# Side-chain swaps in a minibinder against phosphoribosylglycinamide formyltransferase 1

A leucine on a β-strand, flanked by nonpolar helix residues and a proline-rich loop, marks this site on phosphoribosylglycinamide formyltransferase 1 from Actinomycetota. All structures and outcomes here are computed predictions, untested by experiment.

Target sequence: MRIAVLASGSGTILQAMIEASIPIQLVVTDRQCTAETIATHNNITLIRVERNSYGKDFDRDTYTCEVRDALIDHKIDLIAMAGFGTILNKPIYDDFSNRILNTHPSLLPSFPGWHAVEEALEYGVK

Starting 84-residue minibinder: GRPRVYLIREGPNQYTLAYVDERGRVAAQASVLYEETPDRSFALLIIEYPDPRGRIRPKVLVLRDVTLEEVVERYRRLVERLRR

A model of the two together, with the target as the first chain:
Amino acid sequence: MRIAVLASGSGTILQAMIEASIPIQLVVTDRQCTAETIATHNNITLIRVERNSYGKDFDRDTYTCEVRDALIDHKIDLIAMAGFGTILNKPIYDDFSNRILNTHPSLLPSFPGWHAVEEALEYGVK
Amino acid sequence: GRPRVYLIREGPNQYTLAYVDERGRVAAQASVLYEETPDRSFALLIIEYPDPRGRIRPKVLVLRDVTLEEVVERYRRLVERLRR
Repeated sequence: MRIAVLASGSGTILQAMIEASIPIQLVVTDRQCTAETIATHNNITLIRVERNSYGKDFDRDTYTCEVRDALIDHKIDLIAMAGFGTILNKPIYDDFSNRILNTHPSLLPSFPGWHAVEEALEYGVK
Repeated sequence: GRPRVYLIREGPNQYTLAYVDERGRVAAQASVLYEETPDRSFALLIIEYPDPRGRIRPKVLVLRDVTLEEVVERYRRLVERLRR
């Protein structure tokens, strides 16, 4: 299994994955950040896909395709979104739909005392 | 009450685990990828929990050849150990 980590900041999740002896094939960043230093110090291939805009004129489709192409080129099987600061859209989800692990779930369980999986999914906690 | 673990399905092979303490507070959350074929299984857990100073810290687990129920139990036991 070939794992990539997408990060934009401190890289604490990347560091924890390395400490757990998870082989990481690629780190992708959208900006200069500490995660880049962690990658290079651990001899992990690093690709920075910089944004050309942070305003409303940002071409998210083209940016997402560039990230996707880098992942495909490195034969990535699983993507860990570990503090990546650019929202990616449909092109990457078309190619990696069940292989993108998002960190930082946005919701607490809506049903305290409830632990039936399918009922939680039916109420659309996500 | 007593602590509870919630398993929330986010997608076909993606889950959130939440350890909710006796006061109803989330004491740890995990983002989980779980894949199972007839011959094998694979789980990756990225767990975020507060350390004694209140800083949120990550802990990562990789589990092989486990059921999803075993993933939940391993998560529960790890969180309880981290809370000591």

Initially, binder Ser31, Leu33, Leu44 and Ile46 surround that leucine, target Leu101, while binder Pro58 and Val60 rest against a target helix. Each variant is made from, and compared with, the best design so far, called the working design.

## V62Q and L63R

Introduced into the starting design, V62Q and L63R produce a predicted gain in binding. On binder strand 5, Gln62 keeps valine's contact with target Ile22 and adds hydrogen bonds to the backbone of target Ala20 and Ser21. The amide may be responsible, since position 63 makes no lasting contact either way, but neither swap is tested alone. Both carry forward.

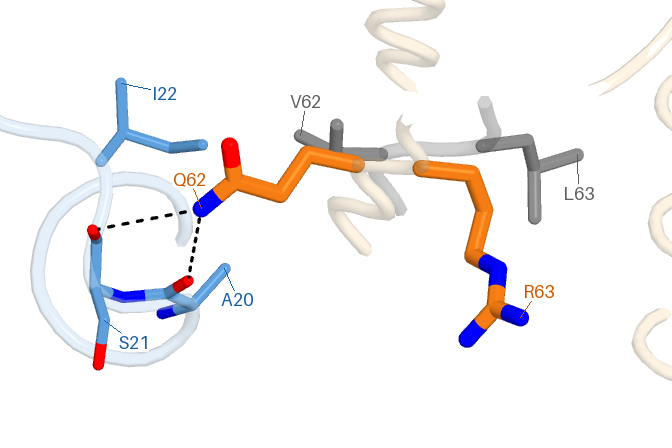
V62Q and L63R near target Ala20, Ser21 and Ile22, with old side chains gray, new ones orange and target residues blue. Here and below, any dashes link polar atoms that lie close in one sampled model; only those that persist from model to model count as bonds in the text.

## I8M and Q29A

The variant with I8M and Q29A is predicted to bind about as tightly as the working design. On strand 1, Met8 meets target Gly113 and Trp114, whereas isoleucine grazed Val117 and Leu121. On strand 3, Ala29 trades a hydrogen bond to the target's His104 backbone for packing against Pro105. The binder shifts, and gains and losses seem to cancel. Neither swap is kept.

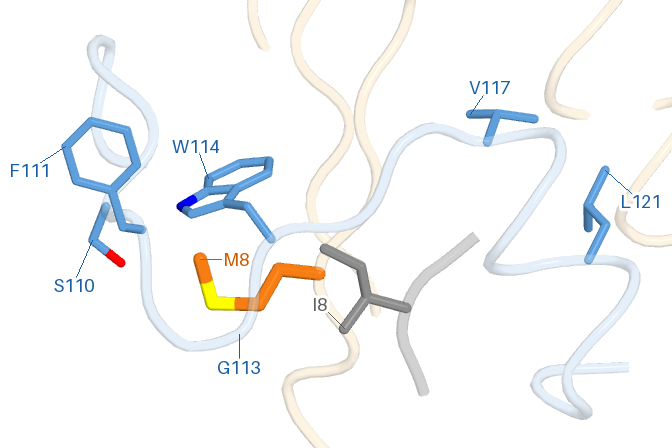
I8M with target Gly113, Trp114, Val117 and Leu121.

## A28V and E69I

Compared with the working design, the binder carrying A28V and E69I shows a loss of predicted affinity. Position 28 gives up a glancing contact with target Leu107, and helix position 69 stays off the interface. The binder moves and its Gln62 hydrogen bonds disappear, suggesting an indirect cost. The pair is dropped.

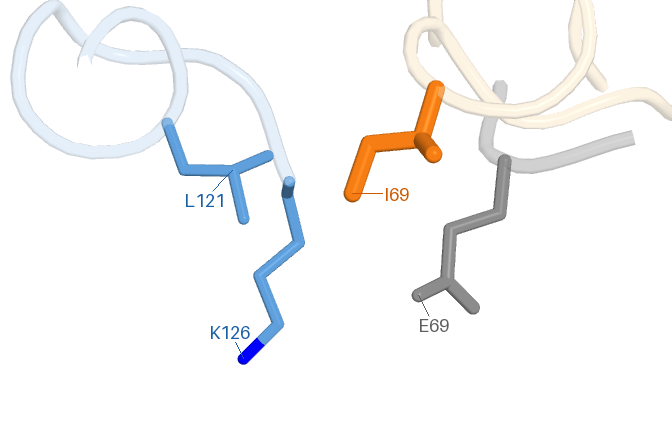
E69I with target Leu121 and Lys126.

## E48F and Q62V

Together, E48F and Q62V produce a computed loss in binding. On strand 4, Phe48 reaches target Ile13 and Thr103 as well as Pro105, which glutamate already touched. Val62, however, has no amide to offer the backbone of target Ala20 and Ser21. In the shifted complex, the extra packing apparently fails to compensate, and the working design stands.

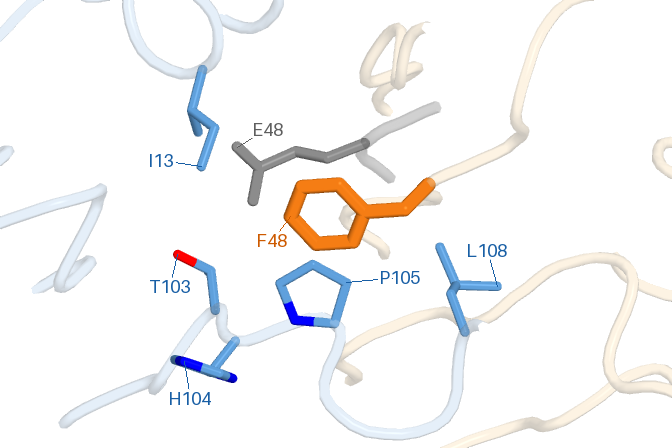
E48F with target Ile13, Thr103 and Pro105.

## Q14D and L33F

The variant with Q14D and L33F is modelled as binding more tightly than the working design. On strand 3, Leu33 touched only target Leu78, whereas Phe33 spans Leu78, Arg99 and Leu101. On strand 2, Asp14 loses glutamine's hydrogen bond to the target's Ile100 backbone. The binder's Gln62 bonds also lapse, while its Asn13 bonds to the backbone of target Asn98. The broad ring plausibly outweighs the losses, and both swaps are kept.

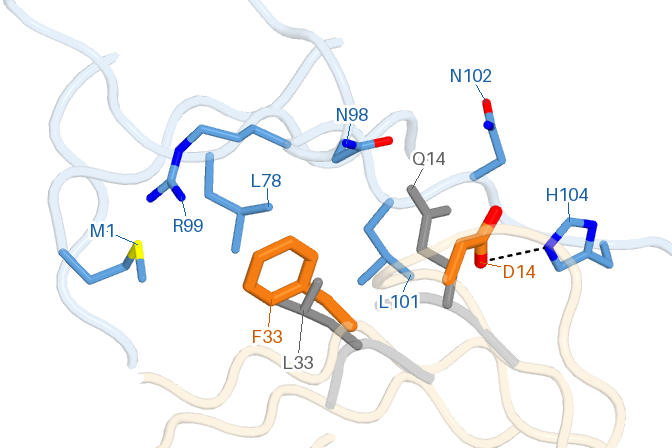
L33F and Q14D with target Leu78, Arg99, Leu101 and Asn102.

## E36K and E48Q

Relative to the working design, the binder carrying E36K and E48Q shows essentially no change in predicted affinity. Position 36 stays clear of the target with either charge. Although the binder shifts, Gln48 only skims the surface around target His104, much as glutamate did. Neither swap is retained.

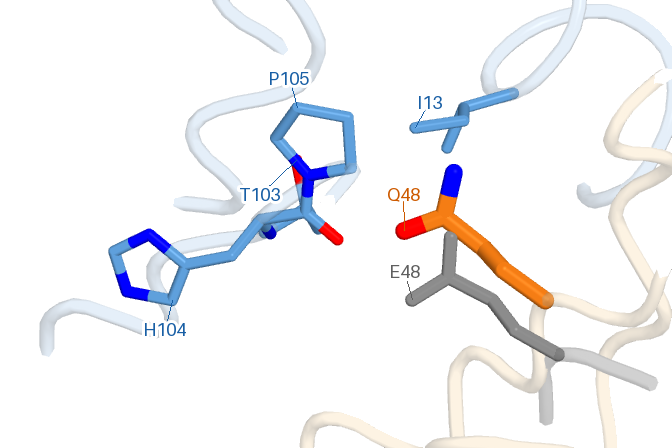
E48Q with target Ile13, Thr103, His104 and Pro105.

## E48Q, P50I and R64N

Introduced into the working design, E48Q, P50I and R64N produce a predicted gain in binding. Gln48 now hydrogen-bonds to the target's Thr103 backbone and lies against Pro105. Ile50, also on strand 4, reaches target Pro109 where proline made no stable contact, and Asn64 loses a faint touch on target Met1. Binder Gln29 also engages target Pro105 and Ser106. Fuller coverage of this loop probably helps, though E48Q brought no gain alongside E36K. All three carry forward.

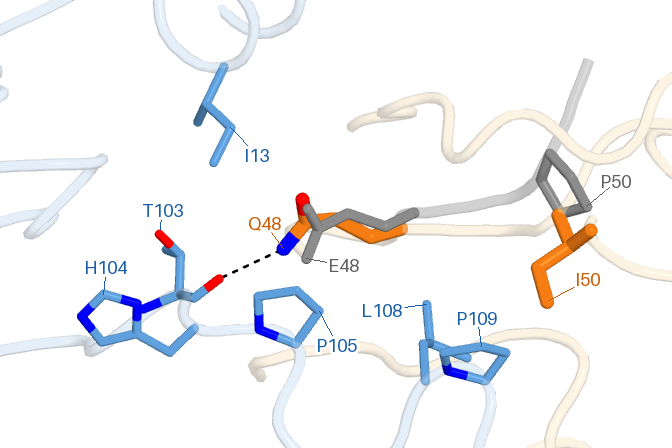
E48Q and P50I with target Thr103, Pro105 and Pro109.

## I8L and F33N

The variant with I8L and F33N is expected to bind less tightly than the working design. Leu8 loses isoleucine's contact with target Ala120. The small, polar Asn33 retains target Leu78 and Leu101 but misses Met1 and Arg99, and binder Glu35 loses its salt bridge to that arginine. Either swap could be costly, and both are discarded.

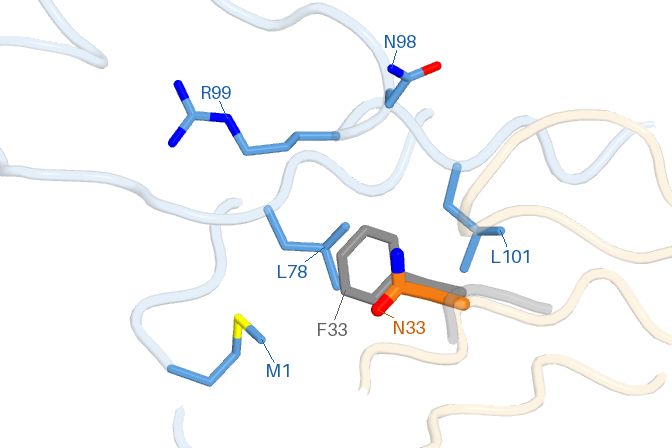
F33N with target Met1, Leu78, Arg99 and Leu101.

## A28Y, L44M and I56F

The binder carrying A28Y, L44M and I56F shows lower computed affinity than the working design. Met44 on strand 4 adds target Met17 to its Ile22 contact. Yet neither Tyr28 nor Phe56 holds target Leu108, which alanine brushed and isoleucine pressed against, and binder Gln29 loses hydrogen bonds to the same loop. The bulky rings may fit poorly there. None is adopted.

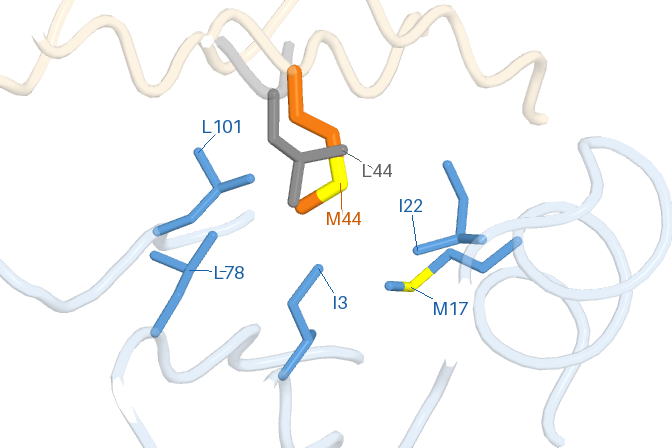
L44M with target Met17, Ile22 and Leu101.

## F33L and I56V

Placed in the working design, F33L and I56V produce a large predicted loss in binding. Val56 still touches target Leu108, but Leu33 falls short of target Met1 and Arg99. Binder Ser31 and Ile46 also lose target Leu101 and Ile13, respectively, suggesting that the smaller side chains loosen neighbouring packing. The variant is set aside.

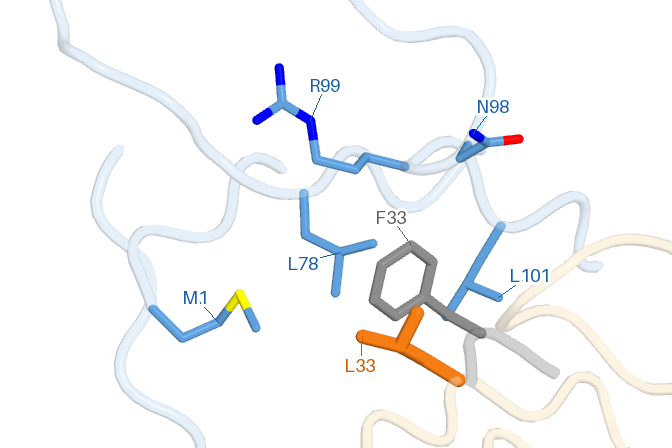
F33L with target Met1, Leu78, Arg99 and Leu101.

## S31I and F42R

The variant with S31I and F42R is predicted to bind far less tightly. Previously, Ser31 lay against target Leu101 and hydrogen-bonded to the Asn102 backbone, while Phe42 covered target Met1. The variant cannot be placed reliably, so its contacts are unknown. Losing the hydroxyl or putting charge at a nonpolar contact could each hurt. Neither swap is kept.

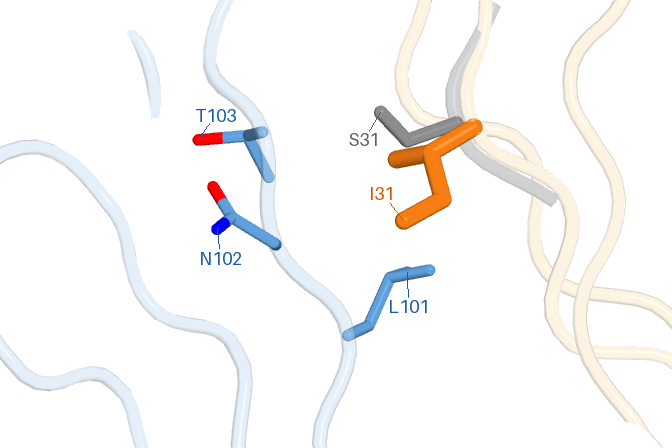
S31I, with the variant overlaid on the earlier design's pose, beside target Leu101, Asn102 and Thr103.

## F33P and Y75L

Against the working design, the binder carrying F33P and Y75L shows a large loss of modelled affinity. Pro33 keeps none of the ring's contacts, and helix position 75 remains off the target. The binder shifts, separating its Phe42 from target Met1. Proline lacks a backbone NH and may also distort strand 3. Both swaps are dropped.

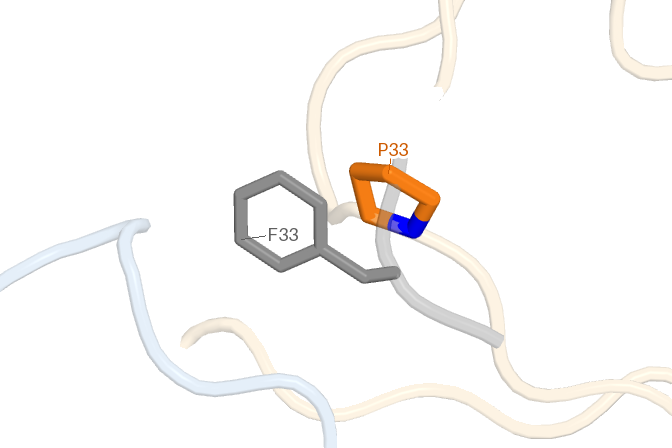
F33P, with the old binder overlaid on the new pose.

## I8V, A27Q and F33N

In combination, I8V, A27Q and F33N produce a predicted loss in binding. Val8 preserves the contact with target Ala120, and position 27 still only grazes target Leu108. Asn33 again misses target Met1 and Arg99, making it the likeliest cause. The working design is unchanged.

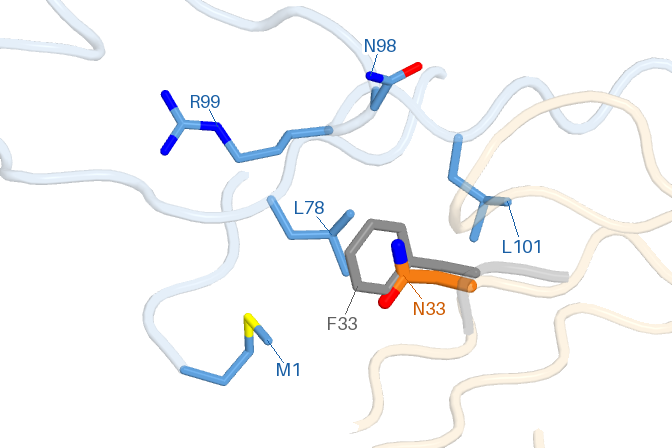
F33N beside target Met1, Leu78, Arg99 and Leu101.

## L7I and I46M

The variant with L7I and I46M is computed to bind less tightly than the working design. Position 7 stays marginal, near target Ala120. On strand 4, Ile46 bridged target Ile13, Leu101 and Thr103, but Met46 retains only Leu101. A branched side chain may fill this space better than a flexible, linear one. Neither swap carries forward.

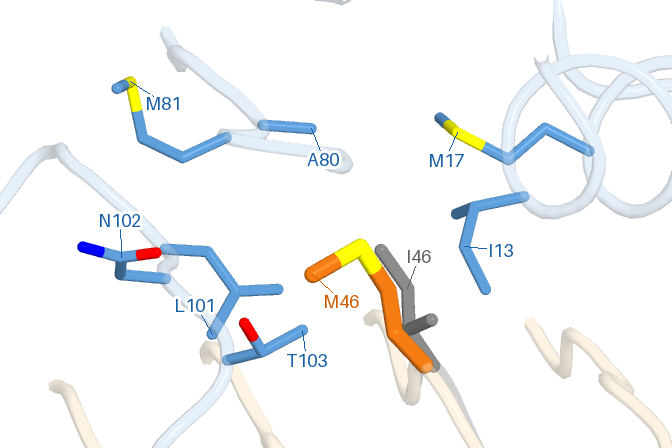
I46M with target Ile13, Leu101 and Thr103.

## Q48N and P58A

Compared with the working design, the binder carrying Q48N and P58A shows a loss of predicted affinity. The shorter Asn48 keeps target Pro105 but moves its hydrogen bond from the backbone of Thr103 to that of His104, which binder Gln29 releases. Ala58 merely brushes target Thr12 and Ala16, where proline's ring was seated. Both changes may contribute, and neither is retained.

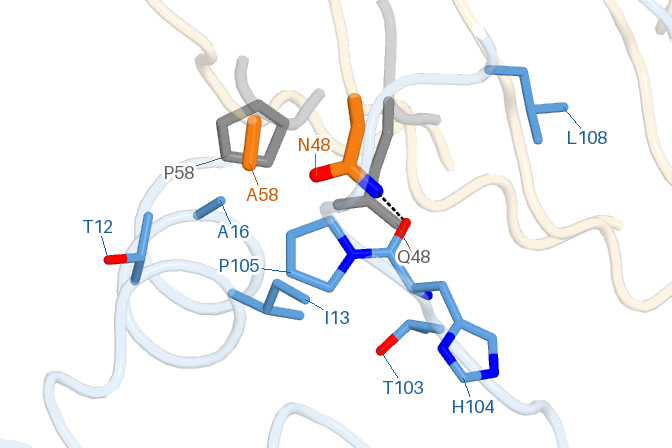
Q48N and P58A with target Thr12, Ala16, Thr103 and His104.

## V32I and F33Y

Introduced into the working design, V32I and F33Y produce a modelled loss in binding. Position 32 hardly meets target Leu101 in either form. Tyr33 keeps target Leu78 and Leu101 but loses Met1 and Arg99, and binder Gln29 and Gln48 shed hydrogen bonds. The added hydroxyl may keep the ring from seating as before. The pair is discarded.

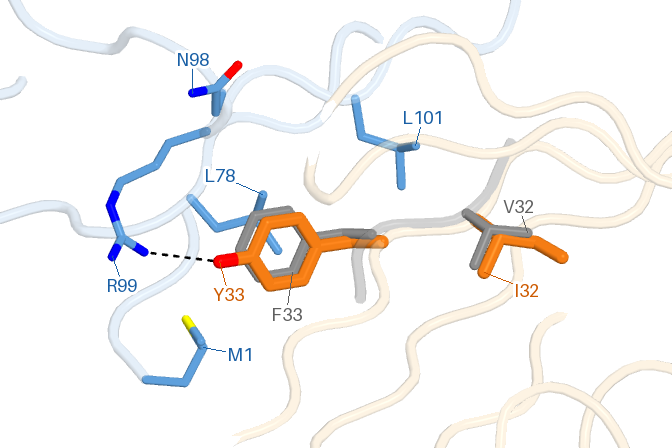
F33Y and V32I with target Met1, Leu78, Arg99 and Leu101.

## V26I and F33L

The variant with V26I and F33L is predicted to bind far less tightly than the working design. In a binder loop, Val26 nestled against target Leu107, Leu108 and Pro112, with a backbone-to-backbone hydrogen bond to Ser110. The larger Ile26 keeps only Leu108, and Leu33 again loses target Met1 and Arg99. Weakening separate patches may explain the size of the drop. Neither swap is kept.

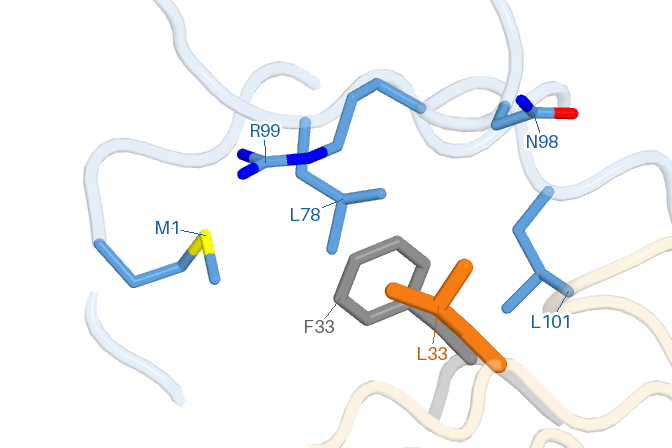
F33L beside target Met1, Leu78, Arg99 and Leu101.

## What this target wants from a binder

The best design overall carries Q14D, L33F, E48Q, P50I, V62Q, L63R and R64N. Its predicted binding is far better than that of the start, and its interface is modelled with confidence.

Final sequence: GRPRVYLIREGPNDYTLAYVDERGRVAAQASVFYEETPDRSFALLIIQYIDPRGRIRPKVLQRNDVTLEEVVERYRRLVERLRR

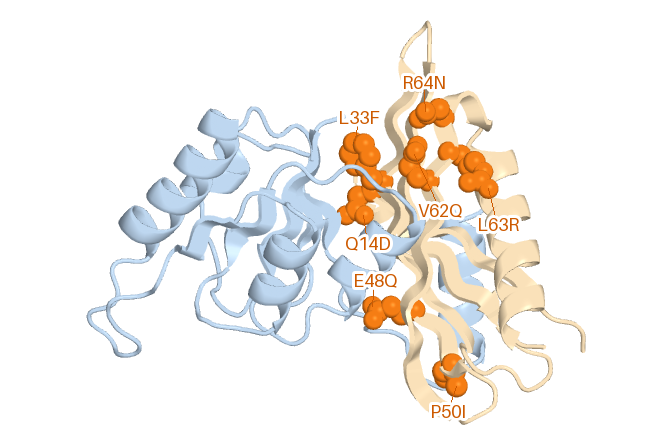
The final complex, with the target pale blue, the binder pale orange and side chains that differ from the start as orange spheres.

The predictions favor a nonpolar sheet face over target Leu101 and the adjacent helix, although swaps always come in groups, so single-position preferences are inferences. The best supported is phenylalanine at binder position 33, spanning target Met1, Leu78, Arg99 and Leu101. Binder Phe42, Leu44, branched Ile46, Pro58 and Val60 complete that face.

Along the target stretch from Asn102 to Pro112, the predictions favor side chains that hydrogen-bond to backbone, namely binder Ser31, Gln29 and Gln48, beside aliphatic Val26, Ile50 and Ile56.

They disfavor variants that replace binder Phe33 with leucine, asparagine, proline or tyrosine, add bulk at 26, 28 or 56, place methionine at 46, shorten 48 and 58 together, or pair isoleucine at 31 with arginine at 42.